# Designing a minibinder against Cas2

## The target and its site

The target is the CRISPR-associated endoribonuclease Cas2 from Spirochaetota; the sequence shown may be a single domain of it. Cas2 is best known for partnering with Cas1 when CRISPR systems store new spacers.

The site is mostly a face of β-strands. Greasy and aromatic residues (Phe2, Leu34, Tyr65, Tyr67, Phe73, Leu86, Val88) cover much of it, with charged Glu36 and Arg63 among them and Ile90 at the chain's end. The binder is a 70-residue helical minibinder that meets this face with helix 2, helix 3 and the loop between them.

Nobody has made or tested any of these proteins: the structures and the effects on binding are all computed. Each mutant below is compared with the template, meaning the best design so far.

Target sequence: MFISVVYDVVSTDSKKKISDVLKQFGLKKIMDTLYESYDFPVGKLGNLKKDISNELDMDDKLRIYQYPLESKFKVSYIEEKKWKRLSVEI

Starting binder, the first template: DKFIEFLKESVKKLKEKLKGKSKEEIEKLFIEFITNSLIFAESQGKVPNEEEDKYFFEAAELVKEAKKKN

A model of the two together, with the target as the first chain:
């Protein structure tokens, strides 16, 4: 599954922790706050989201763009430390 | 907003690029659209918002239609 993660976080400490989480899940750094993987295992997404949310503050923004095997394009994003999802058939 | 204008132009370009492409090429073009849009957003110090997401979903619709047609 293709996955791309972009974030805008306030604290430099959170910025480093998010980068470390993304690297631990095998994402490649594209830019300072943009990471991607072309072969991300779908079963790890729940753990990824959990580890991300643990490192974010209330005003932090993060988005996950997914192009999955089941012909859907999905966007997961965090608002006030709560995950939300949008999806469309593709 | 520079990001909105970038997205509008990118969707327009994607529509043209999708003509006559194979399913594999169409999927690569959509991934390319996502990556290039997020690179631009990051370069502006932001993440996409709900309004900007509409352009990503418009691009997804173009991809869906191209896969049916081609």
């Amino acid at each position: 599954m293709f996955i791309s993660v972009v974030y805008d976080v306030v604290s430099t400490d959170s910025k480093k922790k998010i980068s470390d989480v993304l690297k631990q899940f095998g994402l490649k750094k594209i830019m300072d706050t943009l990471y991607e993987s072309y072969d991300f295992p779908v079963g790890k997404l729940g753990n990824l989201k959990k580890d991300i949310s643990n490192e974010l503050d209330m005003d932090d923004k993060l988005r996950i763009y997914q192009y999955p095997l089941e012909s859907k394009f999905k966007v997961s994003y965090i608002e006030e430390k709560k995950w939300k999802r949008l999806s469309v058939e593709i | 907003d520079k990001f909105i204008e970038f997205l509008k132009e990118s969707v327009k370009k994607l529509k043209e690029k999708l003509k006559g492409k194979s399913k594999e090429e169409i999927e690569k073009l959509f991934i390319e659209f996502i990556t290039n849009s997020l690179i631009f957003a990051e370069s502006q110090g932001k993440v996409p918002n709900e309004e900007e997401d509409k352009y990503f979903f418009e691009a997804a619709e173009l991809v869906k239609e191209a896969k049916k047609k081609n």

## Along helix 2

Problem: E27Y sits early in helix 2 and E42Y near its end. Relative to the template, would this pair be expected to raise or lower binding?

Solution: Lower it, most likely. Tyr27 keeps the packing on the target's Tyr67 and adds Leu69. Glu42 hydrogen-bonds to the target's Asp32 and Thr33, and Tyr42 replaces that with packing on Met31 and Asp32. The lost hydrogen bonds may explain the drop, though the two substitutions cannot be separated. The template stays as it is.

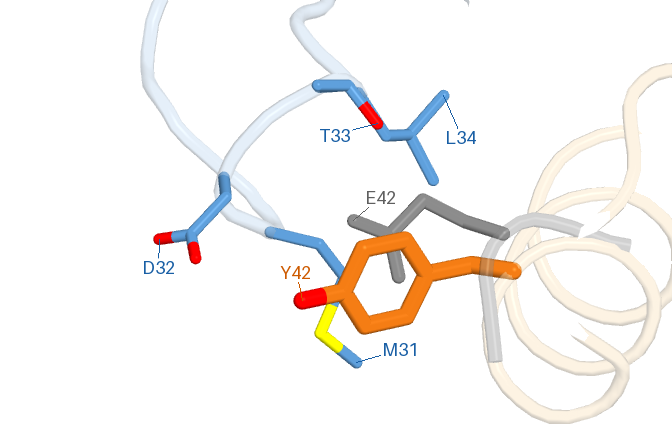
Close-up of E42Y, with the old side chain gray, the new one orange and the target's Met31, Asp32, Thr33 and Leu34 blue. Here and below, any dashes link polar atoms that lie close in one sampled model; some don't hold up in repeat predictions, and the text doesn't count them.

Problem: L38F lies in the middle of helix 2, and F56Y in helix 3. Is the pair an upgrade over the template for binding?

Solution: No, it is predicted to be a large downgrade. In the template, Leu38 packs on the target's Leu34 and Tyr65, and Phe56 on Tyr65 and Phe73. Neither new side chain can be placed with confidence, so the contacts give no firm explanation. The larger Phe38 and the more polar Tyr56 may both fit poorly. Neither is kept.

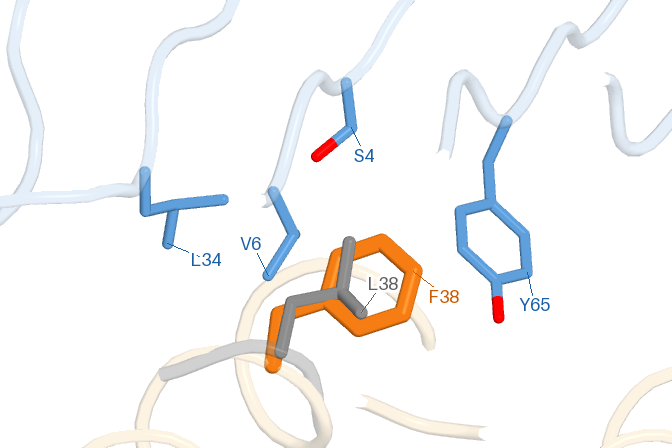
Close-up of L38F beside the target's Ser4, Val6, Leu34 and Tyr65.

Problem: E27D shortens an acidic side chain early in helix 2, and K67L replaces a charged one near the end of helix 3. Does the pair reduce binding to the target?

Solution: No, the prediction is that it increases it. Asp27 still packs on the target's Tyr67 and now hydrogen-bonds to it as well. Lys67 gives up a hydrogen bond to the backbone of Ile90, and Leu67 makes only slight contact with Tyr67 and Ile90. The new polar link at Tyr67 is a plausible source of the gain, but Leu67 may contribute. The new template carries Asp27 and Leu67.

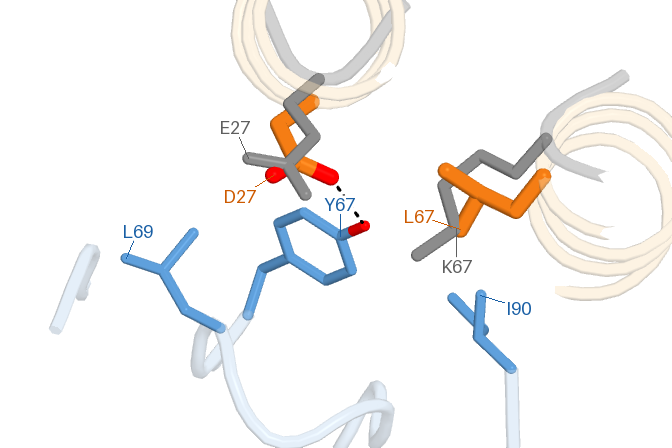
Close-up of E27D and K67L beside the target's Tyr67, Leu69 and Ile90.

Problem: D27W puts a large aromatic early in helix 2, and P48W puts another in the loop after it. Evaluate the mutant: better binder, worse binder, or equivalent?

Solution: A much worse binder, by prediction. Trp27 packs on the target's Tyr67 and Pro68 but loses the hydrogen bond to Tyr67. Trp48 reaches Val6, Tyr7, Asp8 and Arg63, yet the backbone hydrogen bond from position 48 to Arg63 disappears. Binder residues Phe30, Ile34 and Ile39 each lose a contact too. Two such bulky side chains probably disturb their surroundings more than their added packing repays. The template keeps Asp27 and Pro48.

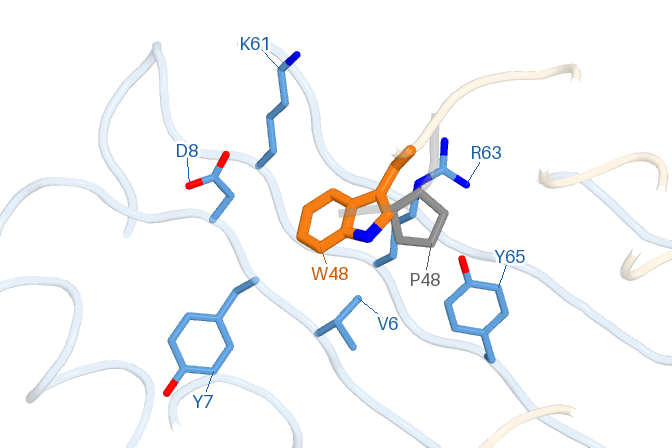
Close-up of P48W beside the target's Val6, Tyr7, Asp8, Lys61, Arg63 and Tyr65.

## Polar partners and the core of helix 2

Problem: T35I sits in the middle of helix 2 and D53T early in helix 3. How is the predicted favourability of binding affected by the two together?

Solution: It goes down, and by a lot. Thr35 hydrogen-bonds to the target's Glu36; Ile35 only packs on Glu36 and Phe2. Asp53 forms a salt bridge with Arg63 and a hydrogen bond to Tyr65, whereas Thr53 keeps just a hydrogen bond to Arg63. Losing the negative charge opposite Arg63 is a likely contributor, although the pair hides each share. Both substitutions are dropped.

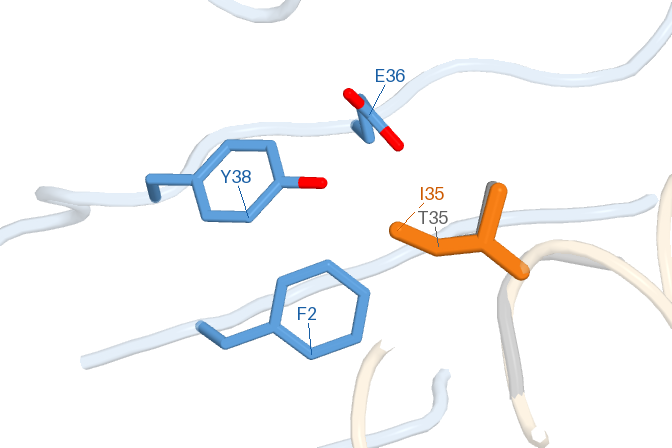
Close-up of T35I beside the target's Phe2, Glu36 and Tyr38.

Problem: T35Y returns to the same helix 2 position, now with L67V near the end of helix 3. What happens to binding when the binder carries both?

Solution: Binding probably deteriorates. Tyr35 packs on the target's Ile30 and Glu36 but loses the hydrogen bond to Glu36, and Val67 has no lasting contact with the target. Nearby, Ile39 loses Leu34 and Glu42 loses one hydrogen bond to the backbone of Asp32. The bulk of Tyr35 may be what unsettles this stretch. The template stands.

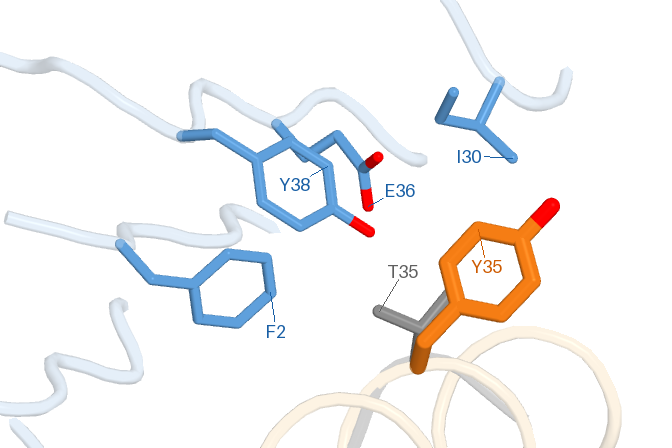
Close-up of T35Y beside the target's Phe2, Ile30, Glu36 and Tyr38.

Problem: I34V trims a side chain in the middle of helix 2, and V47T makes the loop more polar. Would the pair be expected to raise or lower binding?

Solution: Lower it, most likely. Val34 keeps the target's Phe2 and Tyr65 but loses Phe73. Thr47 keeps Val6 and Arg63 but loses Tyr7 and Asp8. Less greasy surface at both places probably means weaker packing, with the split between them unknown. Ile34 and Val47 remain in the template.

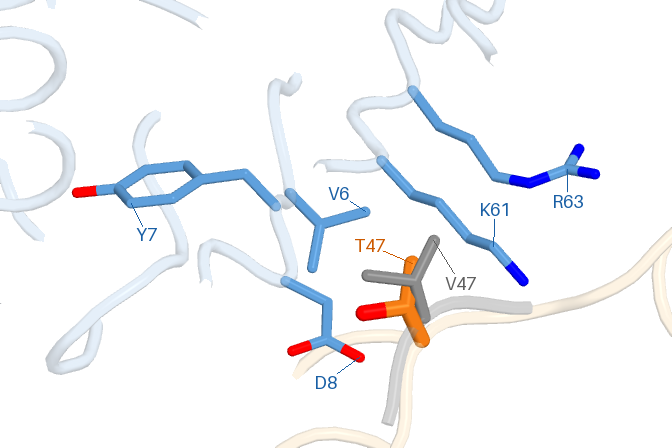
Close-up of V47T beside the target's Val6, Tyr7, Asp8, Lys61 and Arg63.

Problem: D53I and F56L change two neighbouring contact positions in helix 3. Is this mutant an upgrade over the template?

Solution: No, it is a severe downgrade by prediction. Asp53 has its salt bridge with the target's Arg63 and its hydrogen bond to Tyr65, while Phe56 packs on Tyr65 and Phe73. The model places neither replacement reliably. Ile53 cannot pair with a positive charge, which probably hurts, but Leu56 may share the blame. Neither goes forward.

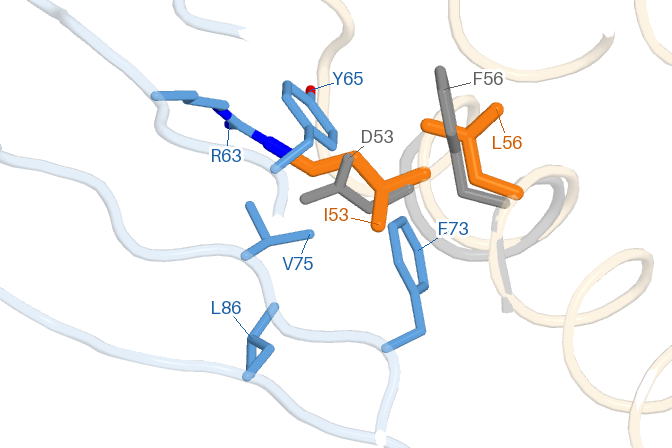
Close-up of D53I and F56L beside the target's Arg63, Tyr65, Phe73, Val75 and Leu86.

Problem: L38I changes only the shape of a greasy side chain in helix 2, and E42D shortens the acid near the helix's end. Does the pair reduce binding?

Solution: Yes, the predicted reduction is large. Ile38 keeps the target's Leu34 and Tyr65 and even adds Val6. Asp42 packs on Met31 but loses the hydrogen bonds to Asp32 and Thr33, probably because it is shorter. Ile39 also loses Ile30 and Leu34. The cost of each substitution stays unresolved, and the template is unchanged.

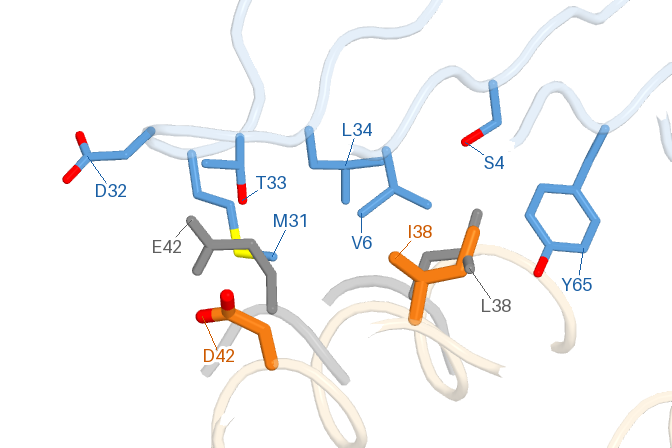
Close-up of L38I and E42D beside the target's Ser4, Val6, Met31, Asp32, Thr33, Leu34 and Tyr65.

## Helix 3 and the target's C-terminal end

Problem: I34M in helix 2 comes with F57L in helix 3. Evaluate the mutant: better binder, worse binder, or equivalent?

Solution: A far worse binder, as modelled. Met34 keeps the target's Tyr65 and Phe73 but loses Phe2; Leu57 keeps Phe73 and Val88 but loses Leu86. Binder residues Ala60, Glu61 and Lys64 pick up new contacts around Val88 and Glu89, which evidently do not compensate. Disturbed packing is a reasonable suspect, but neither substitution can be singled out. Ile34 and Phe57 stay.

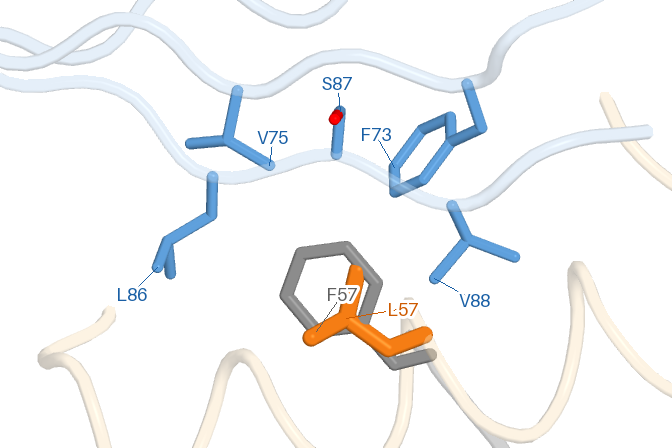
Close-up of F57L beside the target's Phe73, Val75, Leu86, Ser87 and Val88.

Problem: F57V shrinks the same helix 3 side chain, while V63W enlarges one further along the helix. How is the predicted favourability of binding affected?

Solution: It goes down sharply. Val57 touches only the target's Val88, losing Phe73 and Leu86. Trp63 keeps Ile90 and gains Tyr67. Elsewhere, Phe30 loses Ile90 and Ile34 loses Phe73. The small Val57 probably covers less of the greasy surface, though Trp63 may also be disruptive. The template is retained.

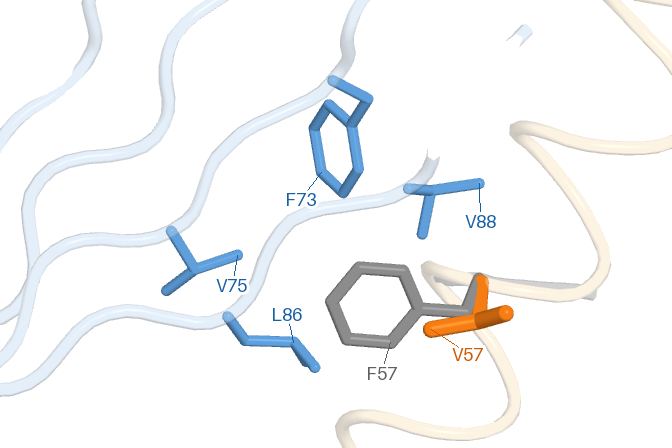
Close-up of F57V beside the target's Phe73, Val75, Leu86 and Val88.

Problem: V63F and K64L make neighbouring positions in helix 3 greasier. What happens to binding when the binder carries both?

Solution: Binding probably deteriorates. Val63 packs on the target's Ile90, but Phe63 holds no steady contact. Leu64 still packs on Ile90, as Lys64 does. Phe30 also loses Ile90. Phe63 may simply be too large to settle here, but the contacts do not prove it. Neither substitution is adopted.

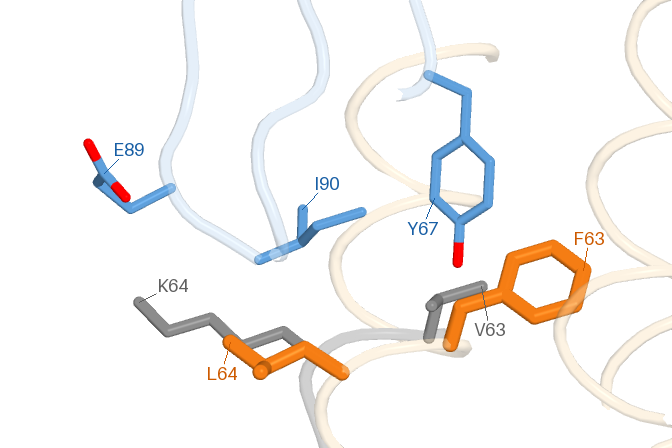
Close-up of V63F and K64L beside the target's Tyr67, Glu89 and Ile90.

## Helix 2, the loop and helix 3 together

Problem: I31M swaps one greasy side chain for another in helix 2, and E42A removes the acid near the helix's end. Would the pair be expected to raise or lower binding?

Solution: Raise it, most likely. Met31 packs on the same target residues as Ile31: Phe2, Tyr38 and Tyr67. Ala42 keeps only Met31 of the target, giving up the hydrogen bonds to Asp32 and Thr33. Glu42, however, also sits close to Asp32, which has the same negative charge, so relief from repulsion may outweigh those bonds. The new template carries Met31 and Ala42 along with Asp27 and Leu67.

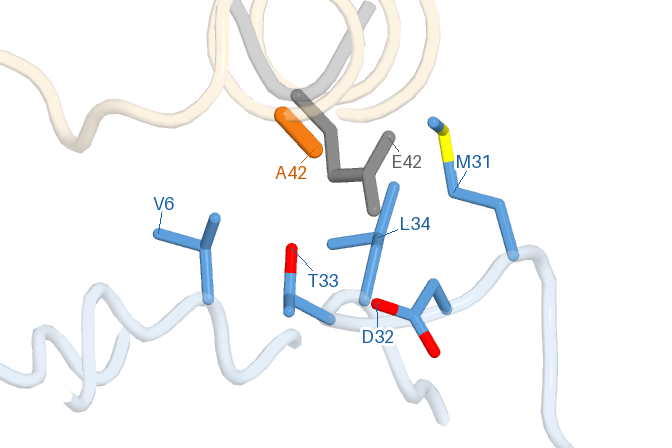
Close-up of E42A beside the target's Val6, Met31, Asp32, Thr33 and Leu34.

Problem: F30L replaces an aromatic in helix 2, and P48G strips the side chain from the loop's proline. Is the mutant an upgrade over the template?

Solution: No, it is predicted to be a large downgrade. Leu30 keeps the target's Tyr67 but loses Phe73 and Ile90. Gly48 keeps the backbone hydrogen bond to Arg63 without the packing. Asp53 also loses its hydrogen bond to Tyr65. The smaller, non-aromatic Leu30 probably covers too little, but Gly48 may matter as much. Phe30 and Pro48 remain.

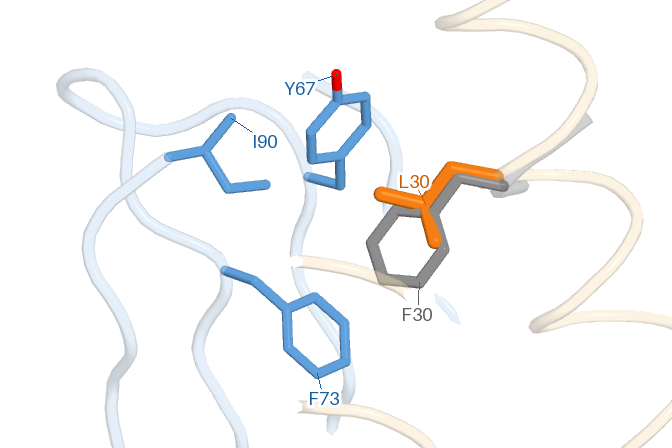
Close-up of F30L beside the target's Tyr67, Phe73 and Ile90.

Problem: M31I reverses an earlier change in helix 2, and T35S trims its neighbour on the same helix. Does the pair reduce binding?

Solution: No, binding is predicted to hold at about the same level. Ile31 touches the target's Phe2, Tyr38 and Tyr67 just as Met31 does, and Ser35 keeps the hydrogen bond to Glu36. Keeping a hydroxyl at position 35 probably preserves that link. The template keeps Met31 and Thr35.

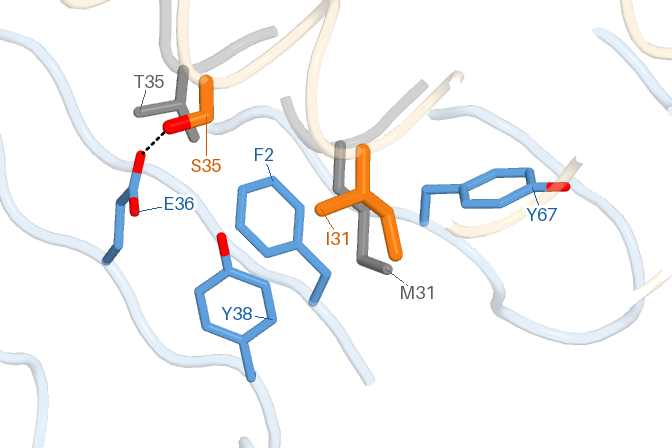
Close-up of M31I and T35S beside the target's Phe2, Glu36, Tyr38 and Tyr67.

Problem: F57T and A60L, both in helix 3, shrink one side chain and enlarge another. Evaluate the mutant: better binder, worse binder, or equivalent?

Solution: Roughly equivalent, by prediction. Phe57 packs on the target's Phe73, Val75, Leu86 and Val88, and Thr57 has no steady contact. Leu60 keeps Ala60's packing on Phe73 and Ile90 and adds Val88. The larger Leu60 may make up for what position 57 loses. With no gain shown, the template is kept.

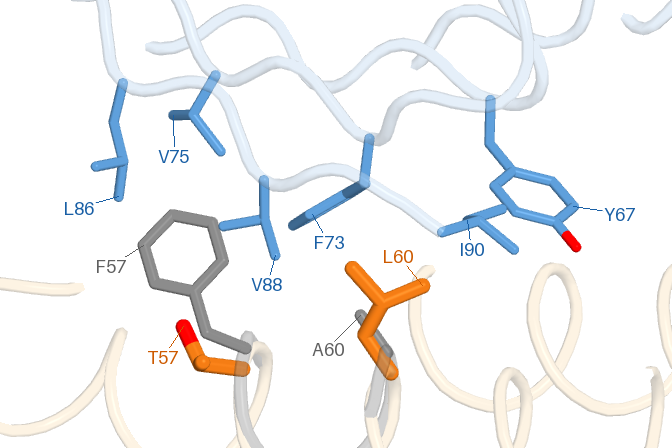
Close-up of F57T and A60L beside the target's Tyr67, Phe73, Val75, Leu86, Val88 and Ile90.

Problem: L38M in helix 2 is paired with P48L in the loop. How is the predicted favourability of binding affected?

Solution: It goes down a great deal. Met38 keeps the target's Leu34 and Tyr65 and adds Val6. Leu48 keeps the backbone hydrogen bond to Arg63 but packs on Tyr65 instead of Arg63. Ile34 loses Tyr65 and Ile39 loses Leu34. These modest changes do not readily explain so large a drop. Leu38 and Pro48 stay.

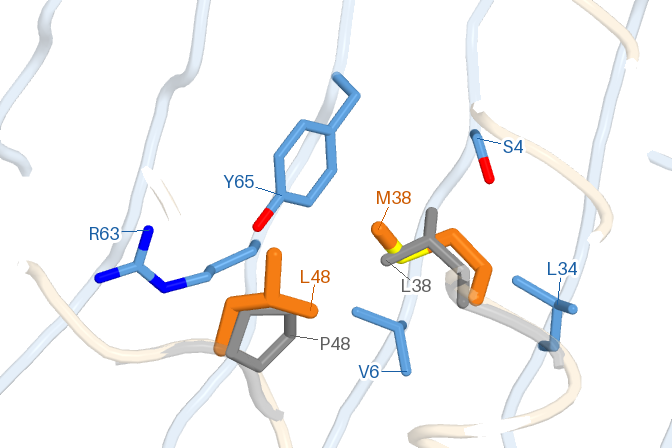
Close-up of L38M and P48L beside the target's Ser4, Val6, Leu34, Arg63 and Tyr65.

Problem: V47I and N49S make two mild changes in the loop. What happens to binding when the binder carries both?

Solution: Binding probably stays about level. Ile47 packs on the same target residues as Val47: Val6, Tyr7, Asp8, Lys61 and Arg63. Position 49 has only a faint contact with Arg63 in either form. Ile47 is likely similar enough in size and greasiness to stand in for Val. The template does not change.

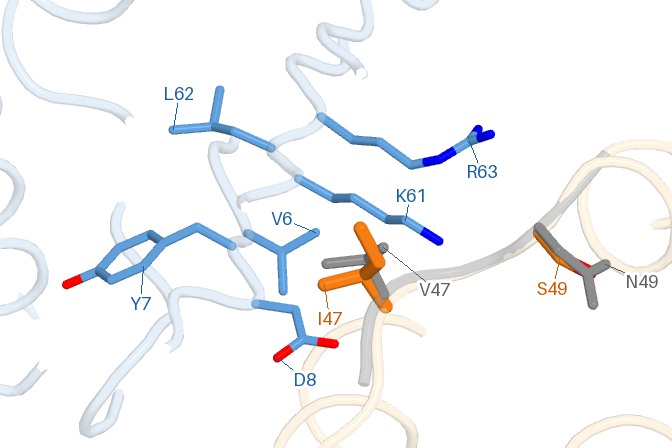
Close-up of V47I and N49S beside the target's Val6, Tyr7, Asp8, Lys61, Leu62 and Arg63.

Problem: I34V comes back in helix 2, this time with A42L near the helix's end. Would the pair be expected to raise or lower binding?

Solution: Neither; it would likely leave binding about the same. Val34 again loses the target's Phe73. Leu42 keeps Met31 and adds Val6 and Leu34, while Ile39 loses Leu34. Added greasy contact at 42 may offset the loss at 34. The template keeps Ile34 and Ala42.

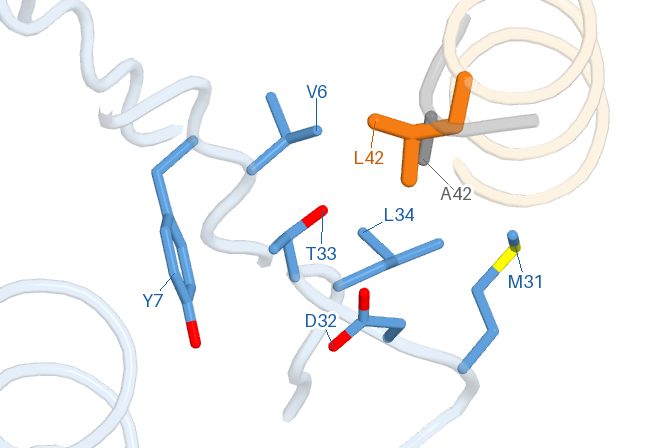
Close-up of A42L beside the target's Val6, Tyr7, Met31, Asp32, Thr33 and Leu34.

The best design overall therefore carries E27D, I31M, E42A and K67L, and is predicted to bind far better than the starting one.

Final binder: DKFIEFLKESVKKLKEKLKGKSKEEIDKLFMEFITNSLIFAASQGKVPNEEEDKYFFEAAELVKEALKKN

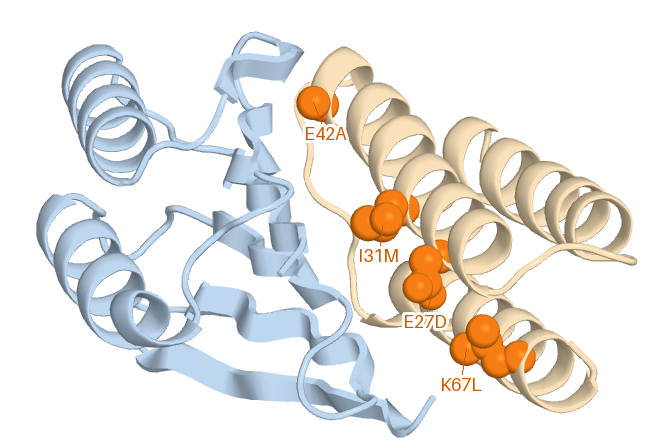
The whole final complex, with the target pale blue, the binder pale orange and the side chains that differ from the start as orange spheres.

## What this target wants from a binder

The predictions favor a greasy helix 2 with a few well-placed polar groups. Phe30, Ile34 and Leu38 cover the target's Phe2, Leu34, Tyr65, Tyr67 and Phe73. Leu38 looks least tolerant: Phe, Ile and Met all accompany large predicted losses, though always beside a second substitution. Position 31 accepts Ile or Met, and Val at 34 is tolerated in one pairing but not another.

The polar positions need specific partners. A short acid at 27 suits Tyr67 better than Tyr or Trp does. A small hydroxyl side chain at 35 serves Glu36. An acid at 53 answers Arg63, and both uncharged replacements come with large losses. At 42, near Asp32, the predictions favor a small or greasy uncharged side chain such as Ala or Leu; Tyr and Asp fare worse there, in mutants that also change another position.

In the loop, a greasy Val or Ile at 47 and Pro at 48 are the safe choices. In helix 3, Phe56 is best left alone, while Phe57 seems replaceable only when Leu60 fills in. Large aromatics at 63 are best avoided. Because every mutant changes two positions, these are leanings to test one substitution at a time.